The surface covered by this antibody Fv combined an extended, lysine-bearing N-terminal tail, the face of a few strands, and a loop near the C terminus. It belonged to a DUF3553 domain-containing protein from Hyphomicrobiales. All structures and binding changes here were computed from modelled interfaces, and none was measured.

Target: MAKQYTPKIPSHEVFHVVGEKDKARWTKIGIGWRHQDGDGMNLIINYTPLVEGRTVVRKIKAKEADV

Starting Fv: VH: EVKLEESGGGLVQPGRSMKLSCVASGFSIRIQQINWVRQSPEKGLEWIAQITPKVFGGETYYSDSVKGRFTISRDDSKSSVYLQMKNLRSEDMGIYYCTWYTRDGMNWGQGTSVTVSS VL: DVVMTQTPLSLPVSLGDQASISCRSSQSVLDDDGYNELHWYLQKPGQSPKLLIHRVSNRISGVPDRFSGSGSGTDFTLKISRVEAEDLGVYFCSQDVYIPITFGGGTKLELK

The two are predicted to dock like this:
């Protein structure tokens, strides 16, 4: 019996971030999936920024349950 | 409206072939794992096949009951997934659904009916 | 394969009754992130199954709070505090940690 090893949905979002702290602008540029072994990620980058900034990967948090 | 819509079902004689289609509207299937699930009175809900996104190799998986007879495929440019069914048997009769995932879980199309009868 | 066993197969009720449906899995349905991937669906006559409860206890948007899910390990329960006419139909549990994805045999909630 085999686990589903391919993620059902993306696990992360990829952002390009310009500026610092509370003035930073975050633009979503892609999505990502964590590898099953935990050692890396697959990313799809839909947008390549032409402006200086940093690339930040953020985990997509599950919605808080009403429980 | 975000949906998958199945088509291609109908009446087919045993031993013949049929191809089902699943068309997405309102979202891209490019990153979607798509499954086929069928429903019959005899076996209830039964998972049939899965195809992964091409970024994950476009791998396919089949239940033992259909392996070797059914082929799942995708055409992302047409927002479509297909189920080619060969050598159909009476036990393949049922309503066939395609499914996709959101953060809230698995979502289902309305289904297409397959009747296998001589 | 993970066998999903639902009880009862038929649950006759009067409107306003409390209903309780059991689902037992033949093995753990925990995924690698620690979520129990045990889900509940409602199929009304002439419709496809609709997701009702995701991951044991999380109601899908638009699902009334009279529906509640609970459980751990291999034993899971769906409860309806006061059955209404719109709740009638067939309830299924499912796991999707393992291929094949498997479903319970269904519980028909019907009027006495």
């Amino acid at each position: 019996m085999a686990k589903q090893y391919t993620p059902k949905i993306p696990s992360h979002e990829v952002f390009h971030v310009v500026g610092e702290k509370d003035k930073a602008r975050w633009t979503k540029i892609g999505i990502g999936w964590r590898h099953q072994d935990g050692d890396g990620m697959n990313l799809i980058i839909n947008y390549t920024p032409l402006v200086e900034g940093r690339t930040v990967v953020r985990k997509i948090k599950a919605k808080e349950a009403d429980v | 409206e975000v949906k998958l819509e199945e088509s291609g079902g109908g009446l087919v004689q045993p031993g013949r072939s049929m191809k089902l289609s699943c068309v997405a509207s309102g979202f891209s299937i490019r990153i979607q794992q798509i499954n086929w699930v069928r429903q019959s009175p005899e076996k209830g809900l039964e998972w049939i096949a899965q195809i992964t996104p091409k970024v994950f190799g476009g791998e396919t998986y089949y239940s033992d009951s259909v392996k070797g007879r059914f082929t799942i495929s995708r055409d992302d440019s047409k927002s479509s997934v297909y189920l080619q069914m060969k050598n159909l048997r009476s036990e393949d009769m049922g309503i066939y659904y395609c499914t996709w995932y959101t953060r809230d879980g698995m979502n289902w199309g309305q289904g297409t009916s397959v009747t296998v009868s001589s | 394969d993970v066998v999903m066993t639902q009880t009862p197969l038929s649950l006759p009720v009067s409107l306003g009754d409390q209903a309780s449906i059991s689902c037992r899995s033949s093995q753990s349905v925990l995924d690698d992130d620690g979520y129990n991937e045990l889900h509940w669906y409602l199929q009304k006559p002439g419709q496809s199954p609709k997701l009702l409860i995701h991951r044991v206890s999380n109601r899908i948007s638009g699902v009334p709070d009279r529906f509640s899910g609970s459980g751990s390990g291999t034993d899971f329960t769906l409860k309806i505090s006061r059955v209404e006419a719109e709740d009638l139909g067939v309830y299924f549990c499912s796991q999707d940690v393992y291929i094949p994805i498997t479903f319970g045999g269904g519980t028909k909630l019907e009027l006495k």

Each chain is numbered sequentially. Binder residues are marked heavy or light, unmarked residues are the target's, and the parent is the best design so far.

The first step, heavy Y101V with heavy R103A, was predicted to be deleterious. It stripped an aromatic ring and a positive charge from CDR-H3. Neither the starting design nor this variant could be placed reliably on the target, so contacts offered no explanation.

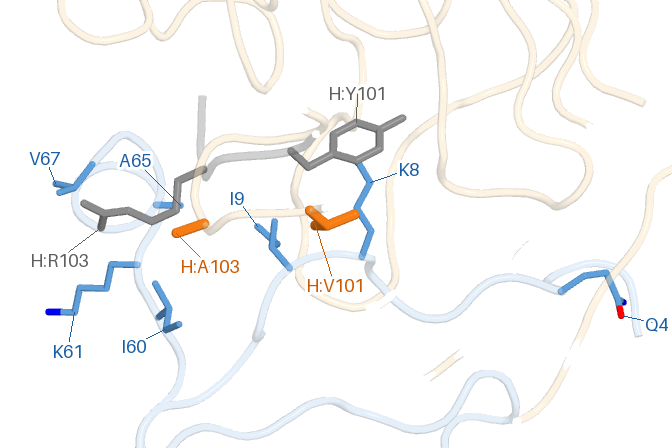
Heavy Y101V and R103A near target K8, I9 and I60, with old side chains gray, new ones orange and target residues blue. Each close-up shows one of several predicted models, with close polar atoms joined by dashes; the text goes by what most predictions agree on, which may be fewer bonds.

Heavy F56N with light P100Q was predicted to be beneficial and became the parent. A defined binding mode emerged, with heavy N56 in CDR-H2 lying against W33 and hydrogen bonding to N42, which a phenyl ring cannot do. Light Q100 in CDR-L3 made no lasting contact, though replacing proline may have relaxed its loop.

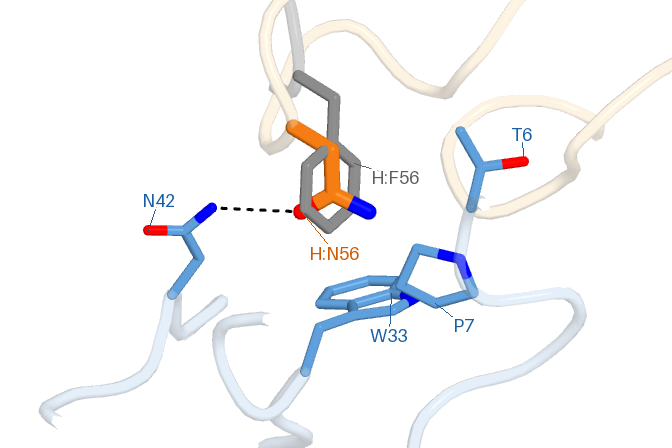
Heavy F56N beside target T6, W33 and N42.

Next came heavy G58E and light N58Q, also predicted to be beneficial and carried forward. Heavy 58 in CDR-H2 stayed clear of the target, and light 58 in CDR-L2 rested on A65 before and after. Elsewhere, light I99 reached K3 while heavy R30 lost its hydrogen bond to N46. These changes did not clearly account for the gain.

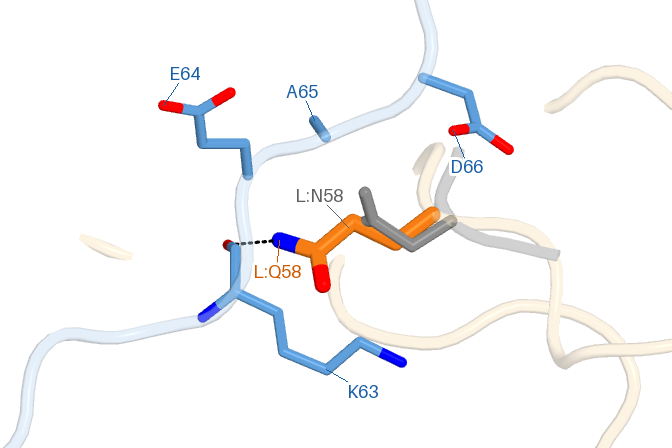
Light N58Q near target E64 and A65.

Light Y35F with light V97I was predicted to be neutral, and the parent stood. The CDR-L1 ring still met A62 without its hydroxyl, which therefore seemed dispensable. In CDR-L3, isoleucine leaned on K3 where valine had only grazed it, and light Y98 picked up A2, to no evident advantage.

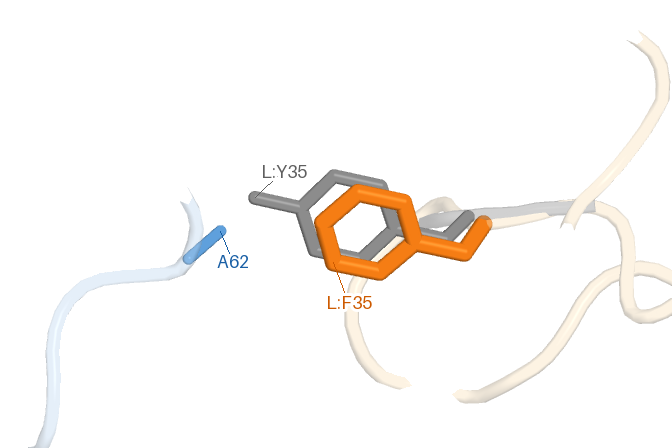
Light Y35F beside target A62.

Pairing light V97I with heavy Y101E was predicted to be strongly deleterious. The heavy Y101 ring had lain against K8, and the variant had no dependable placement. Since the isoleucine had just been tolerated, glutamate was the likelier cause. A carboxylate apparently could not replace a ring against the lysine's hydrocarbon stem.

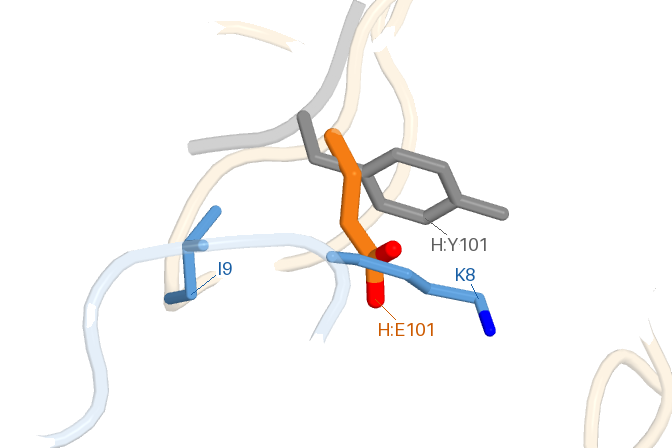
Heavy Y101E laid onto the parent's pose, with target K8 and I9.

The reversions heavy N56F and light Q58N were predicted to be highly deleterious. Heavy N56 had hydrogen bonded to both T6 and N42, whereas phenylalanine offered only nonpolar contact with P7, W33 and N42. The shorter light N58 also let go of A65. A new bond from heavy Q33 to the T6 backbone did not compensate.

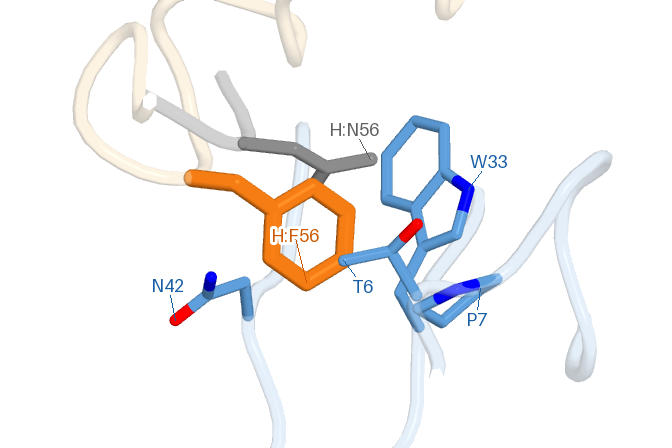
Heavy N56F among target T6, P7, W33 and N42.

For heavy Q33K with heavy Y101D, the predicted effect was severely deleterious, and the model could no longer settle on a complex. Heavy Q33 in CDR-H1 had hydrogen bonded to Q4. Lysine there brought positive charge toward a basic tail, while aspartate removed the ring from K8. Either could have been responsible.

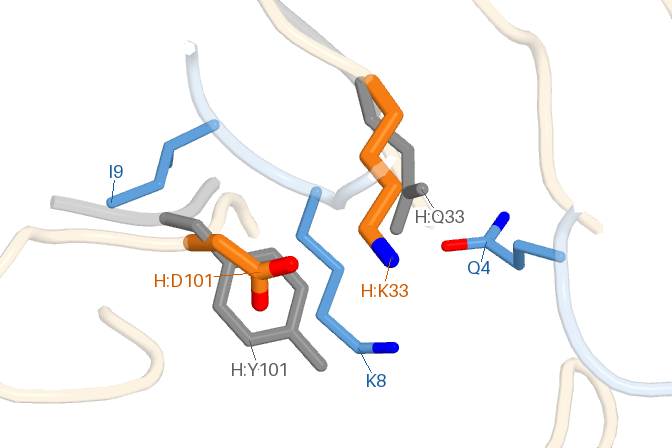
Heavy Q33K and Y101D laid onto the parent's pose, with target Q4 and K8.

Heavy N56F together with heavy Y101F was predicted to be strongly deleterious. Heavy F101 preserved the K8 contact, but heavy F56 again gave up the bonds to T6 and N42. Light Y35 also left A62, and light I99 left K3. The recurrence pointed to heavy N56 as important, although it was never replaced alone.

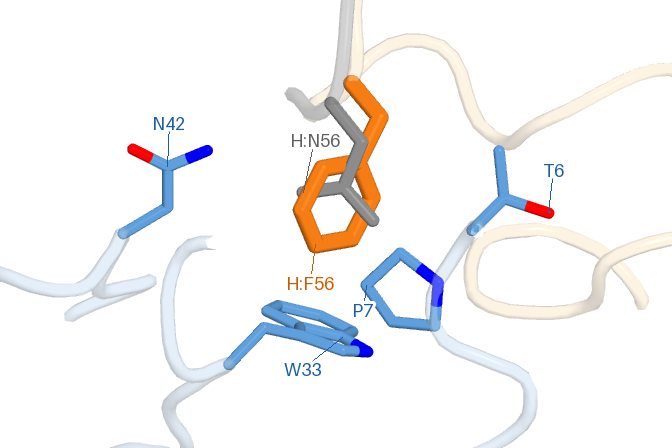
Heavy N56F with target T6, W33 and N42.

In CDR-H3, heavy R103V with heavy D104N was predicted to be deleterious. Valine retained the contact with I9 but could not reproduce arginine's hydrogen bond to the K61 backbone. Uncharged asparagine forfeited the salt bridge to K63, and light Y35 slipped off A62, suggesting a looser hold on the C-terminal loop.

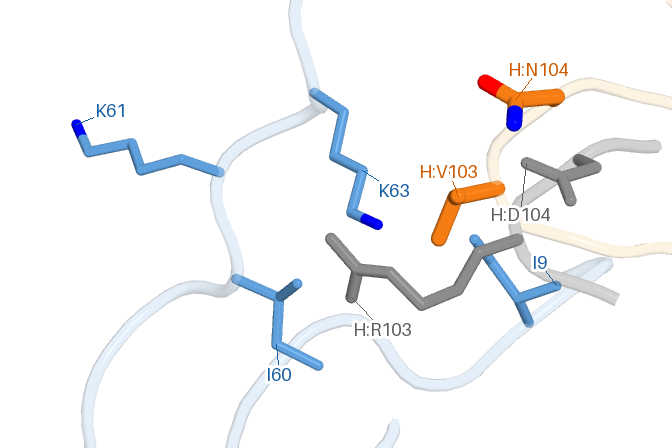
Heavy R103V and D104N near target I9, K61 and K63.

A large deleterious effect was predicted for light R55G with light S57G. Little direct contact was at stake, as light R55 only brushed A62 and light S57 had no stable partner. Two glycines may have made CDR-L2 too flexible to support neighbouring light Y35, which lost A62.

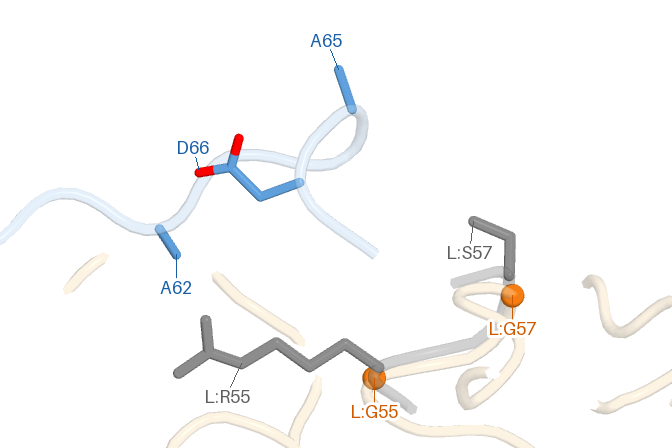
Light R55G and S57G near target A62, A65 and D66.

Heavy T52H with light L30Y was predicted to be beneficial, giving a new parent. In CDR-H2, histidine reached Q4, which the shorter threonine had not engaged. Light 30 remained marginal to K3, but its CDR-L1 neighbours changed partners: light D31 formed a salt bridge with K3, light D32 hydrogen bonded to Q36, and light D33 released R34. Either replacement could have contributed.

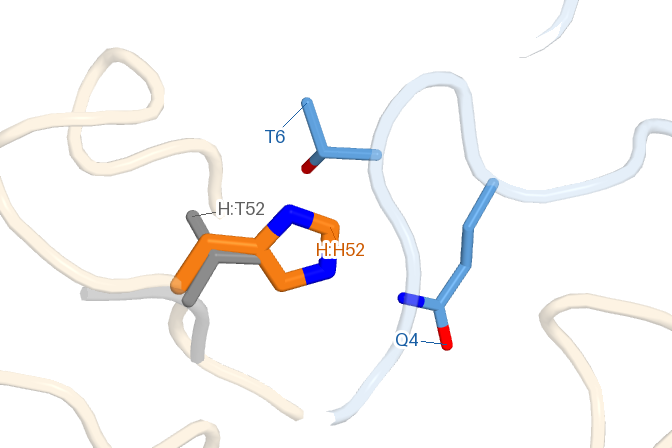
Heavy T52H beside target Q4 and T6.

The combination of heavy H52Y and light Y35T was predicted to be markedly deleterious and left the binding mode unresolved. Tyrosine may have been too bulky for histidine's place against Q4, while threonine removed the ring that had covered A62.

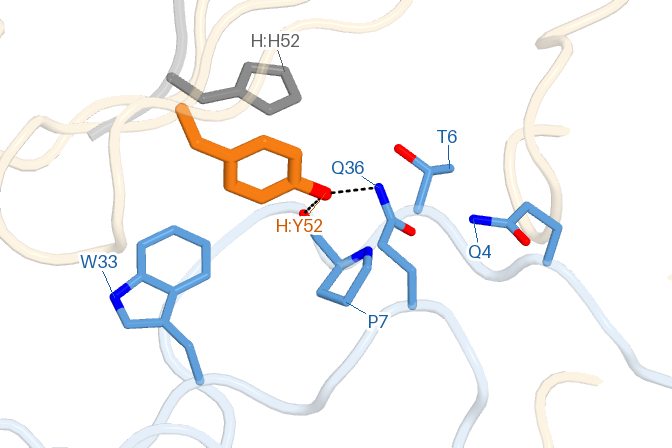
Heavy H52Y near target Q4, T6 and W33.

In CDR-L3, light D96N with light Y98T was predicted to be severely deleterious. Light D96 had lain against K8 and made a backbone hydrogen bond with it, and light Y98 had covered M1 and K3. No reliable complex remained, perhaps because the tail needed the nearby negative charge, the broad ring, or both.

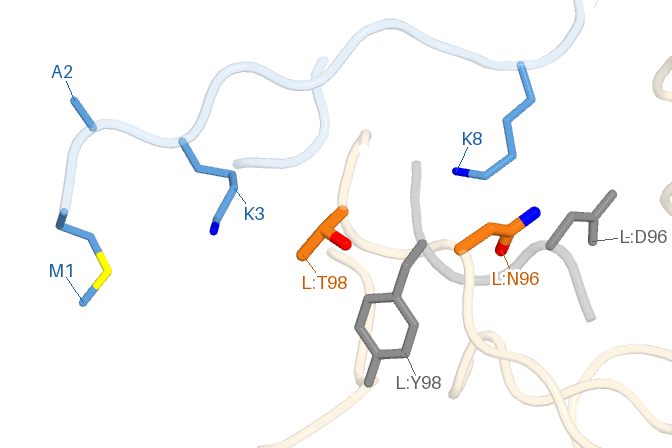
Light D96N and Y98T with target M1, K3 and K8.

Light Q58N with light V97P was predicted to be strongly deleterious. Light 58 skimmed E64 either way, but proline gave up valine's contact with K3 and only grazed Y5. The binder shifted, bringing light D32 and D33 to Y5 and heavy Q33 to K8. Heavy Q33 and H52 lost Q4, and heavy N56 lost its bond to T6. Proline may have distorted the tail's seat in CDR-L3.

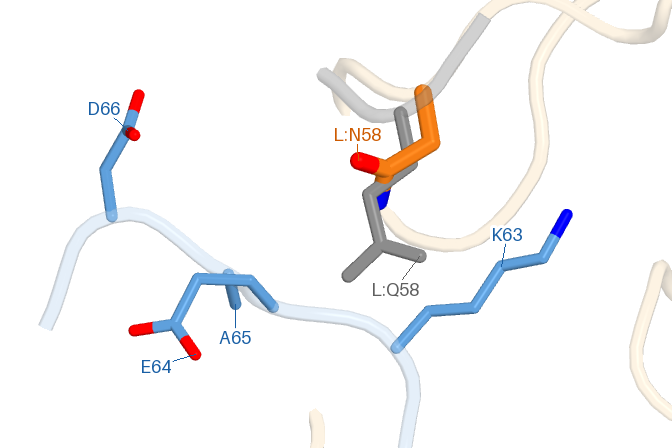
Light Q58N near target K63, E64 and A65.

Heavy V55P and light D31Y together were predicted to be highly deleterious. Proline in CDR-H2 still touched W33 and I44, but the backbone hydrogen bond to N42 disappeared, plausibly because proline lacks an amide hydrogen. Tyrosine traded the K3 salt bridge for contact with K3 and Q36 and a bond to the Q4 backbone. Light Y30, D96 and V97 gained polar links to the tail, yet heavy H52 lost Q4 and light I99 lost K3 and Q4.

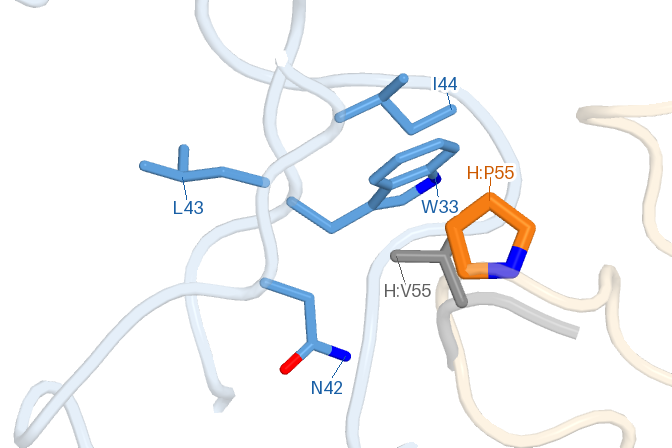
Heavy V55P against target W33, N42 and I44.

With heavy Q33T and heavy R103F, the prediction was strongly deleterious, and the Fv had no convincing placement. Threonine was probably too short for glutamine's bond to Q4, and a rigid ring may have fitted less well against I9 than arginine's flexible stem.

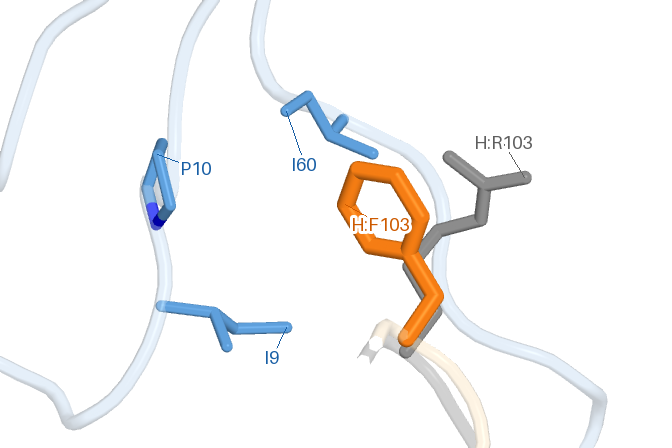
Heavy R103F laid onto the parent's pose, with target I9, P10 and I60.

Heavy Q33L with heavy H52E was predicted to be deleterious. Leucine, unable to hydrogen bond through its side chain, touched K8 instead of Q4, and glutamate made only glancing contact with Q4 and T6. Heavy Q50 formed a new bond to Q4, which may have softened the loss.

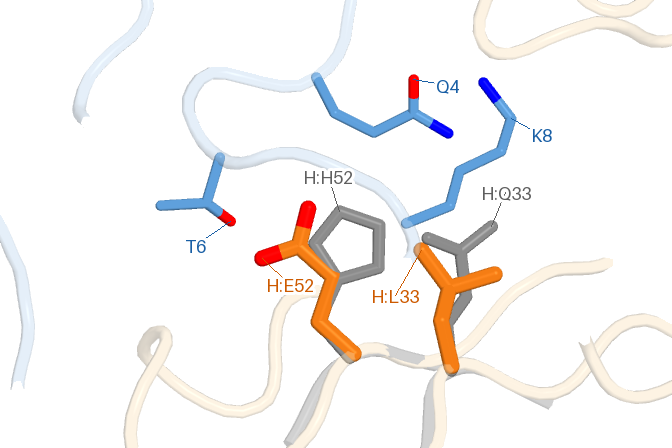
Heavy Q33L and H52E with target Q4, T6 and K8.

Heavy R30S with light D32S was predicted to be heavily deleterious. In this parent, heavy R30 in CDR-H1 lay along I44 and bonded to N46, while light D32 held K3 and Q36. The short serines kept none of these firmly. Light D31 also lost its K3 salt bridge and heavy H52 left Q4, losses apparently not offset by light Y30 bonding to K3 and light D33 regaining R34.

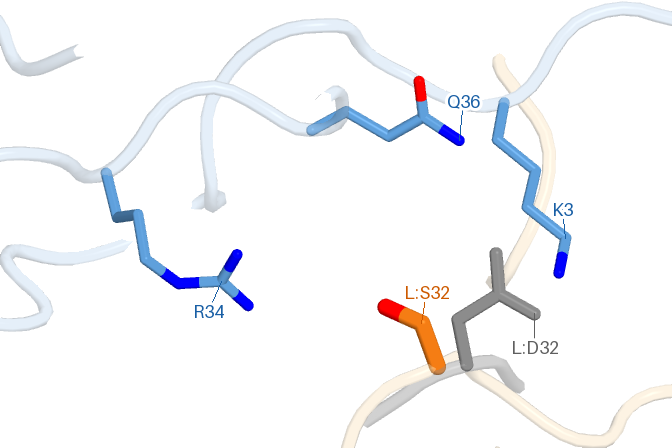
Light D32S near target K3, R34 and Q36.

The best design overall therefore carried heavy T52H, F56N and G58E with light L30Y, N58Q and P100Q. It was predicted to bind far better than the start, through an interface modelled with moderate confidence.

Final Fv: VH: EVKLEESGGGLVQPGRSMKLSCVASGFSIRIQQINWVRQSPEKGLEWIAQIHPKVNGEETYYSDSVKGRFTISRDDSKSSVYLQMKNLRSEDMGIYYCTWYTRDGMNWGQGTSVTVSS VL: DVVMTQTPLSLPVSLGDQASISCRSSQSVYDDDGYNELHWYLQKPGQSPKLLIHRVSQRISGVPDRFSGSGSGTDFTLKISRVEAEDLGVYFCSQDVYIQITFGGGTKLELK

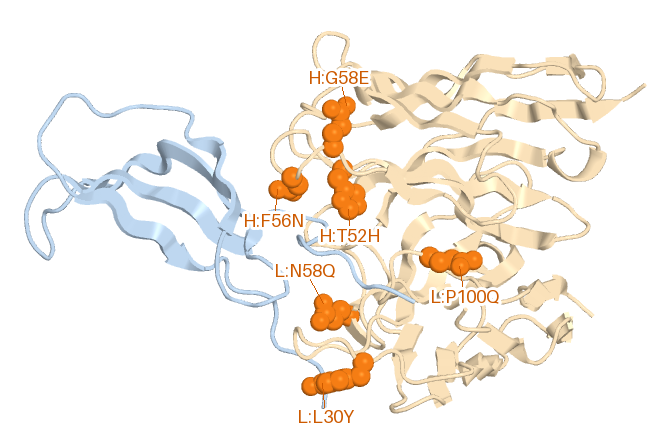
The final complex, with the target pale blue, the binder pale orange and side chains that differ from the start as orange spheres.

For this target, the predictions favored a close hold on the N-terminal tail. That meant acids at light 31 and 32 for K3, light V97, Y98 and I99 along the first few residues, heavy Q33 and H52 at Q4, and an aromatic ring at heavy 101 beside light D96 for K8. On the strands, they favored hydrophobic heavy I31 and V55 against W33, a small amide at heavy 56 bridging T6 and N42, and a long arginine at heavy 30 reaching I44 and N46. The remaining anchors were heavy R103 on I9, an acid at heavy 104 for K63, and a ring at light 35 over A62.

Because replacements came in pairs, individual assignments remain inferences. With that caution, the predictions argued against phenylalanine at heavy 56, acids at heavy 101, prolines at heavy 55 or light 97, paired glycines in CDR-L2, and removing the carboxylates that face the target's lysines.